Researcher: The target is an SH3 domain-containing protein from Anaerococcus.

Target sequence: MILSSCQKEDDYQPQEITIHENQKEEKSDDSLQIDGLYEVTDDADIYADMDEETAFDKLEKGSFVKIEGESENGFVRVELDGDSFYIKTKYLKEI

Starting nanobody, numbered sequentially: DVQLVESGGGLVQPGGSLRLSCAASESIMSRRVMAWYRQGPGEQRELVAVISRGGRTFYADSVKGRFTISRDNAKNMVYLLMSNLRPEDTAVYYCNRLNGPPWGQGTQVTVSS

Backbone model:
């Protein structure tokens, strides 16, 4: 269960001395969890699409967003108060 | 669910102007990021303009300087004022929440001399 059960949650996932393997895409902050709540770590542009030329507004540091999809090319779709748009994943940290 | 009805399209000569309207059937659009998209013959739908909740805007390069998106939150309306129209602006134009379904019927704009 839980695959190794209990270990699963702590395996290599952000714990201390590393023990794991985990799967997940990349180095930045571990995998983003769909429907998970994340905090914006610095003022960041938000985009209409996965394209830097589509920036249309900004979110302030400290805003909270919910992840709606998988990240791709450093962008991820998120939701805030009923609106959906893209932000660079490097500005998100898990709460 | 919100129904969005686009209107205002028509046939116009190059250099002309049109104003498209997007009426929401019921919900308050004042808290939504709204966008106009268009799809020309044989092409994929593309983003044209976005207006944020606070009124900041984005325009695709192909229409920047010629199109203006705006909204009237009291009437639940979003508009696209199109000026200096060109044949390549011919398309069905759709209004929607940014990145959200569903799509309405759209309104046809045809620019032809």
């Amino acid at each position: 269960m839980i695959l190794s059960s209990c270990q699963k949650e702590d395996d290599y996932q952000p714990q201390e001395i590393t023990i794991h393997e985990n799967q997940k895409e990349e180095k930045s902050d571990d995998s983003l969890q769909i429907d998970g709540l994340y905090e914006v770590t610095d003022d960041a542009d938000i985009y209409a699409d996965m394209d830097e030329e589509t920036a249309f507004d900004k979110l302030e540091k400290g805003s909270f967003v919910k992840i709606e999809g998988e990240s791709e090319n450093g962008f991820v779709r998120v939701e805030l108060d009923g609106d959906s748009f893209y932000i660079k994943t490097k500005y998100l940290k898990e709460i | 669910d919100v129904q969005l009805v686009e209107s205002g399209g028509g046939l116009v000569q190059p250099g002309g102007s049109l104003r498209l309207s997007c009426a929401a059937s019921e919900s308050i659009m004042s808290r939504r990021v709204m966008a106009w998209y268009r799809q020309g013959p044989g092409e994929q739908r593309e983003l044209v303009a976005v207006i944020s909740r606070g009124g900041r805007t984005f325009y695709a390069d192909s229409v920047k300087g010629r199109f203006t998106i705006s909204r009237d939150n009291a009437k639940n309306m979003v508009y696209l004022l199109m000026s200096n129209l060109r044949p390549e602006d011919t398309a069905v134009y759709y209004c929607n929440r940014l990145n959200g379904p569903p799509w309405g019927q759209g309104t046809q704009v045809t620019v032809s001399s």

Modeller: All structures and changes in binding here are predictions, not measurements.

Researcher: In the binder's CDR1, R32 rests against target G82. What does R32->Y do?

Modeller: It ranks far worse, with no reliable placement on the target. Target G82 lies between D81 and D83, an acidic stretch that probably suits a flexible, positive side chain better than a neutral ring.

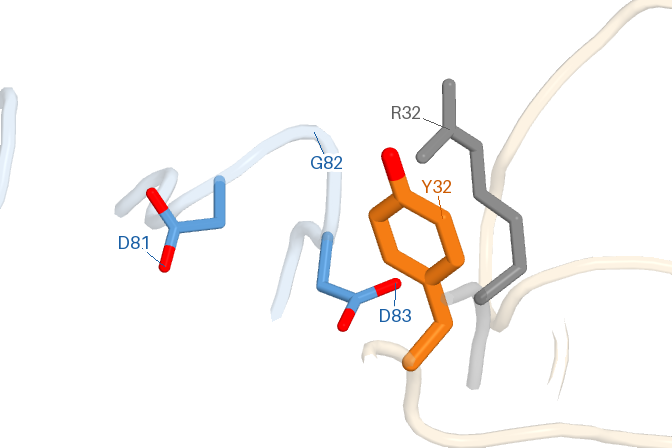
R32->Y near target D81, G82 and D83, with old side chains gray, new ones orange and target residues blue. The close-ups each come from a single predicted structure, whose polar contacts are dashed; the text goes by what most predictions agree on, which may be fewer bonds.

Researcher: How about R53->Y + L98->F? In CDR2, R53 forms salt bridges with target D81 and D83 and hydrogen-bonds to the L80 and D81 backbone. In CDR3, L98 contacts target A48 and F56.

Modeller: The pair is expected to hurt badly, and the docking becomes uncertain. Tyrosine cannot replace the salt bridges, though phenylalanine's bulk could also matter.

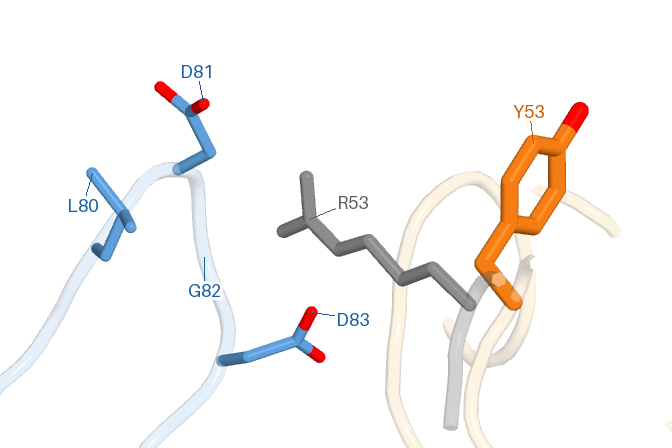
R53->Y overlaid on the template's pose, near target L80 to D83.

Researcher: And V33->I + L98->W? Besides L98's contacts, this affects V33, which touches target F56 and D83 and hydrogen-bonds to D83 through its backbone.

Modeller: This variant ranks far worse and has no dependable binding mode. Both side chains grow beside target F56, so crowding is plausible.

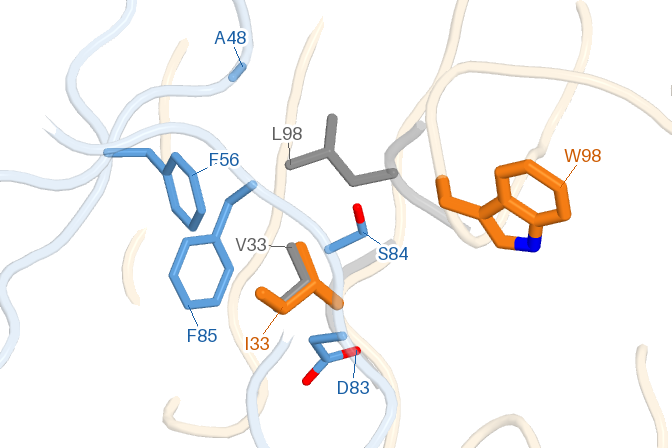
V33->I + L98->W overlaid on the template's pose, near target A48, F56 and D83.

Researcher: What about G54->R + R56->G? Binder G54 has no lasting contact, while R56 forms a salt bridge with target D57.

Modeller: It ranks better and becomes the template. R54 takes over the bridge to target D57 and hydrogen-bonds to the K58 backbone, while G56 only grazes the surface. The charge seems better placed at 54, though the mutations' effects cannot be separated.

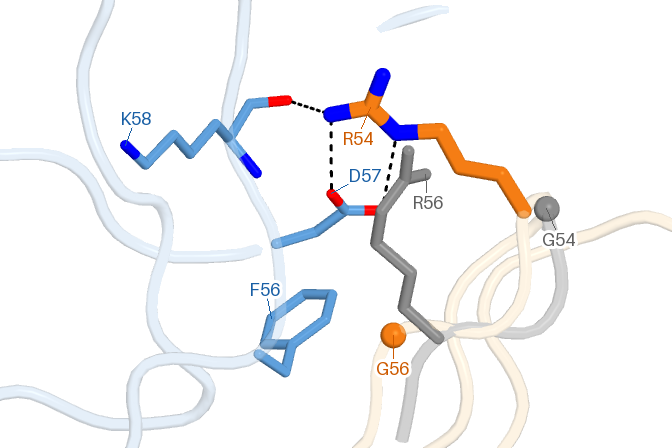
G54->R + R56->G beside target F56, D57 and K58.

Researcher: Binder S52 contacts target F56 and D57, hydrogen-bonding to the latter, and T57 brushes target A55 and F56. How does S52->Y + T57->S fare?

Modeller: It is predicted to be very harmful, leaving no trustworthy pose. Tyrosine may simply not fit where serine's small hydroxyl group does.

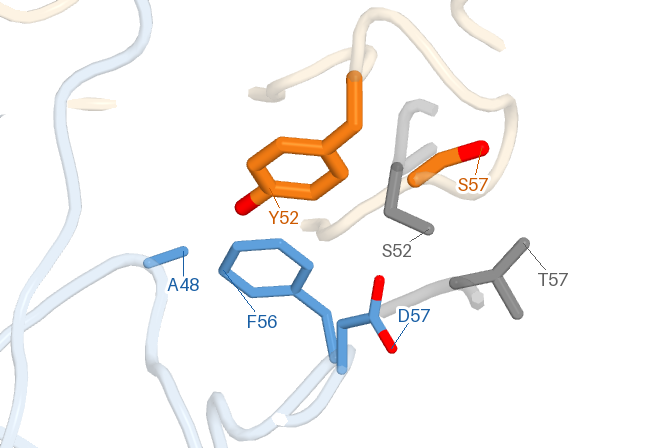
S52->Y + T57->S near target A48, F56 and D57.

Researcher: Consider V33->P + N99->Q. V33 has its backbone bond to target D83, and N99 lightly touches target A48 and S84 to Y86.

Modeller: It ranks far worse, without a settled pose. Proline lacks a backbone NH and restricts the loop, which could disturb that bond, but glutamine may contribute.

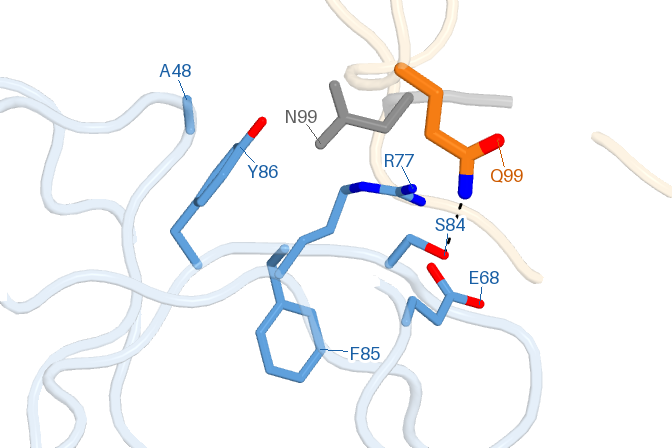
N99->Q near target A48, R77 and S84 to Y86.

Researcher: What of R53->A + F58->I? R53 pairs with target D81 and D83, and binder F58 lies against target E53 and T54.

Modeller: Together they are expected to hurt greatly, and no convincing complex emerges. Losing either the charge or the broad ring could explain it.

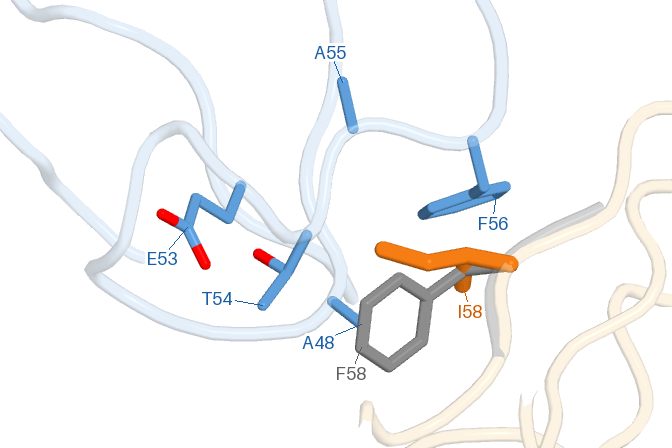
F58->I overlaid on the template's pose, near target E53 to F56.

Researcher: And R54->S + F58->D, changing the partner of target D57 and K58 along with the ring against E53 and T54?

Modeller: That ranks far worse, with its placement unresolved. Serine cannot form the salt bridge, and aspartate near target E53 probably adds repulsion.

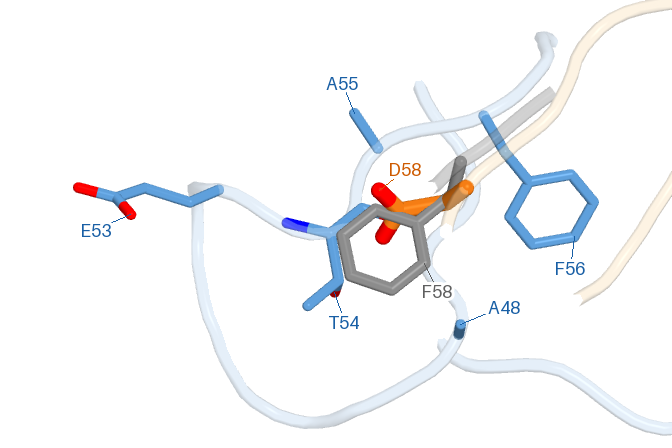
F58->D near target E53 to F56.

Researcher: R53->S + F58->N changes the partner of target D81 and D83, plus that same ring. What happens?

Modeller: The prediction is that it is very harmful. N58 hydrogen-bonds to the target's E53 and A55 backbone and touches T54 to F56, but S53 keeps no stable contact. The new bonds apparently cannot cover what is lost.

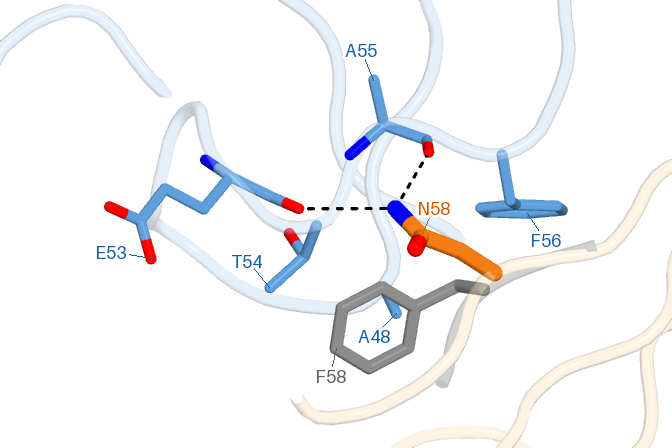
F58->N near target E53 to F56.

Researcher: How about S52->T + F58->W, enlarging the serine bonded to target D57 and the ring against E53 and T54?

Modeller: It ranks far worse. W58 bonds to the target's E53 backbone and contacts T54 and F56, while T52 keeps only target F56. The binder shifts, losing R54's bonds to target D57 and K58 and R32's to the D81 backbone. The added bulk may displace it.

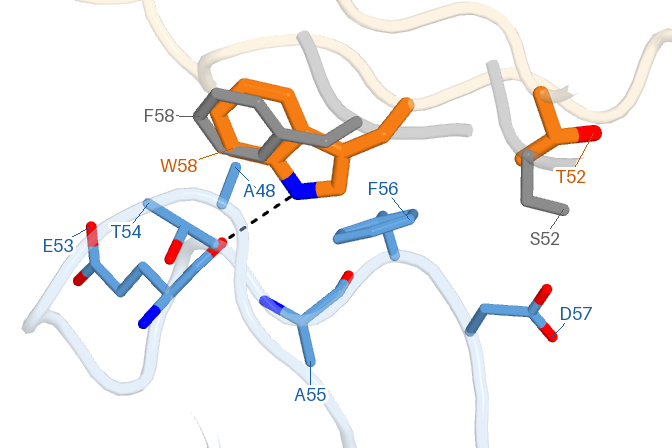
S52->T + F58->W near target E53 to D57.

Researcher: Binder R32 touches target G82 and bonds to the D81 backbone, and F58 still meets E53 and T54. What about R32->K + F58->I?

Modeller: Expect this to hurt severely, with no credible docking. Lysine keeps the charge but has fewer hydrogen-bond donors. F58->I also appeared in an earlier losing variant, so lysine's role is unclear.

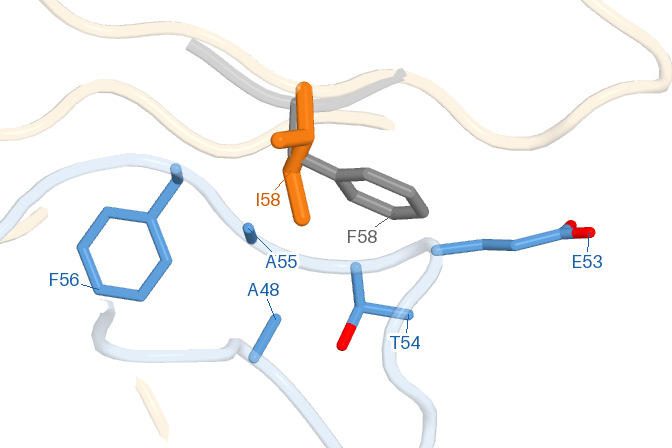
F58->I overlaid on the template's pose, beside target E53 to F56.

Researcher: What does F58->N do alone, replacing the ring against target E53 and T54?

Modeller: It ranks worse. Asparagine again bonds to the target's E53 and A55 backbone, yet the ring's broad surface seems worth more. The drop is smaller than with R53->S included, suggesting that R53 matters in its own right.

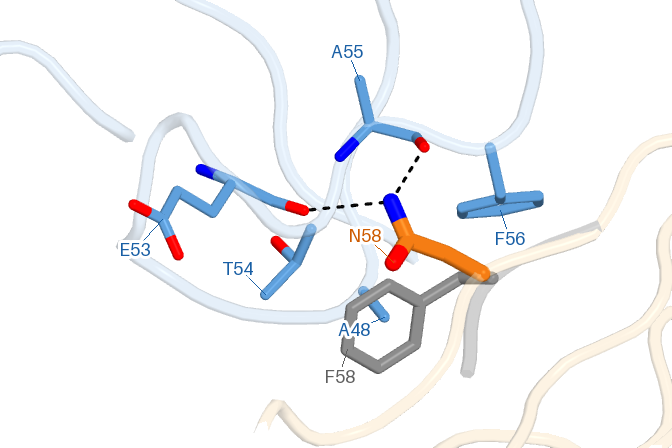
F58->N alone, near target E53 to F56.

Researcher: And I28->S, at a CDR1 position with no consistent target contact?

Modeller: It is predicted to be helpful and joins the template. Serine makes no consistent contact either, so the contacts do not explain the gain.

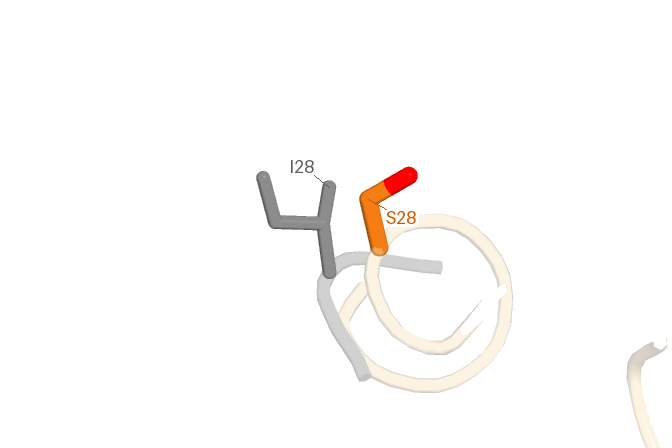
I28->S, with no target residue close enough to draw.

Researcher: Binder V50 sits against target F56. How does V50->Y rank?

Modeller: Far worse, and the binder's position becomes uncertain. There is probably room for a small hydrophobic group here, but not a second ring.

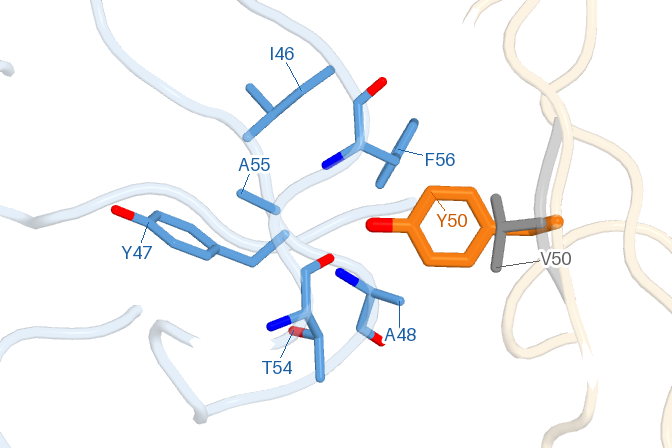
V50->Y overlaid on the template's pose, near target Y47, A48 and F56.

Researcher: What about T57->Y + N99->L? T57 shares a backbone-to-backbone hydrogen bond with target F56, and N99 now bonds to the target's S84 backbone.

Modeller: The pair is expected to help, giving a new template. Y57 keeps the backbone bond. L99 nestles against target R77, S84, F85 and Y86, its backbone bonding to R77, and binder R53 gains close contact with target D83. Leucine plausibly suits this partly aromatic patch, though neither mutation is isolated.

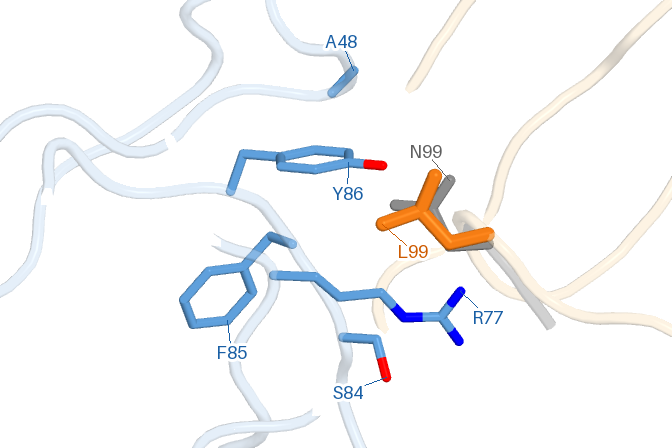
N99->L near target R77 and S84 to Y86.

Researcher: And R54->N + L98->I? R54 bonds to target D57 and K58, and L98 contacts target A48, F56 and F85.

Modeller: This ranks far worse. N54 only grazes target D57, and I98 loses F85. R53 gains a salt bridge to target D81 but loses that residue's backbone bond and close contact with D83, while L99 loses its bond to R77. Both the missing charge and the altered branching may be responsible.

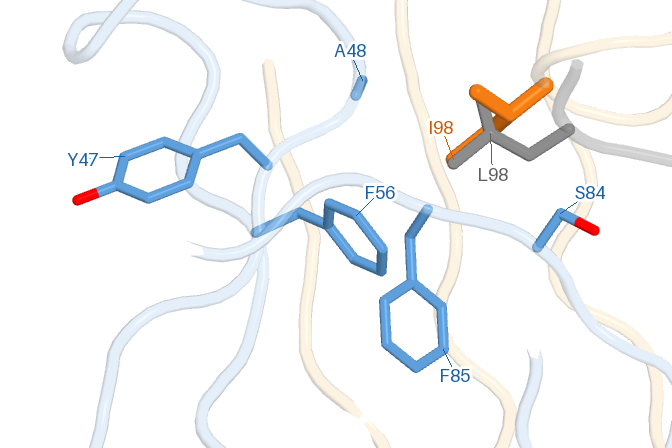
R54->N + L98->I, showing position 98 near target A48, F56 and F85.

Researcher: Which design is best overall?

Modeller: The one carrying I28->S + G54->R + R56->G + T57->Y + N99->L. It ranks far better than the start, with a confidently predicted interface.

Its sequence: DVQLVESGGGLVQPGGSLRLSCAASESSMSRRVMAWYRQGPGEQRELVAVISRRGGYFYADSVKGRFTISRDNAKNMVYLLMSNLRPEDTAVYYCNRLLGPPWGQGTQVTVSS

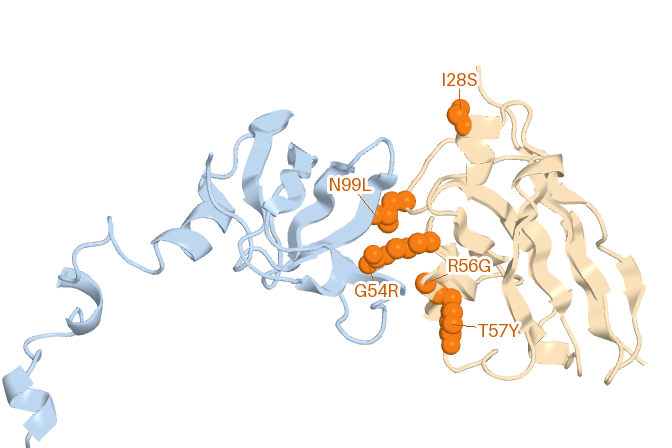
The final complex, target pale blue and binder pale orange, with changed side chains as orange spheres.

Researcher: What does this target want from a binder?

Modeller: The predictions favor a snug hydrophobic fit around target F56, using binder V33, V50, L98 and aromatic F58, with L99 against target F85 and Y86. Arginines flank this core: R32 and R53 at target D81 to D83, and R54 at target D57, which small, polar S52 also bonds to. Backbone hydrogen bonds from binder positions 33, 57 and 99 complete the interface.

They disfavor removing those arginines, replacing F58, or adding bulk around target F56. Many of these mutations come in pairs, so the evidence on individual residues is firmest for R32, V50 and F58.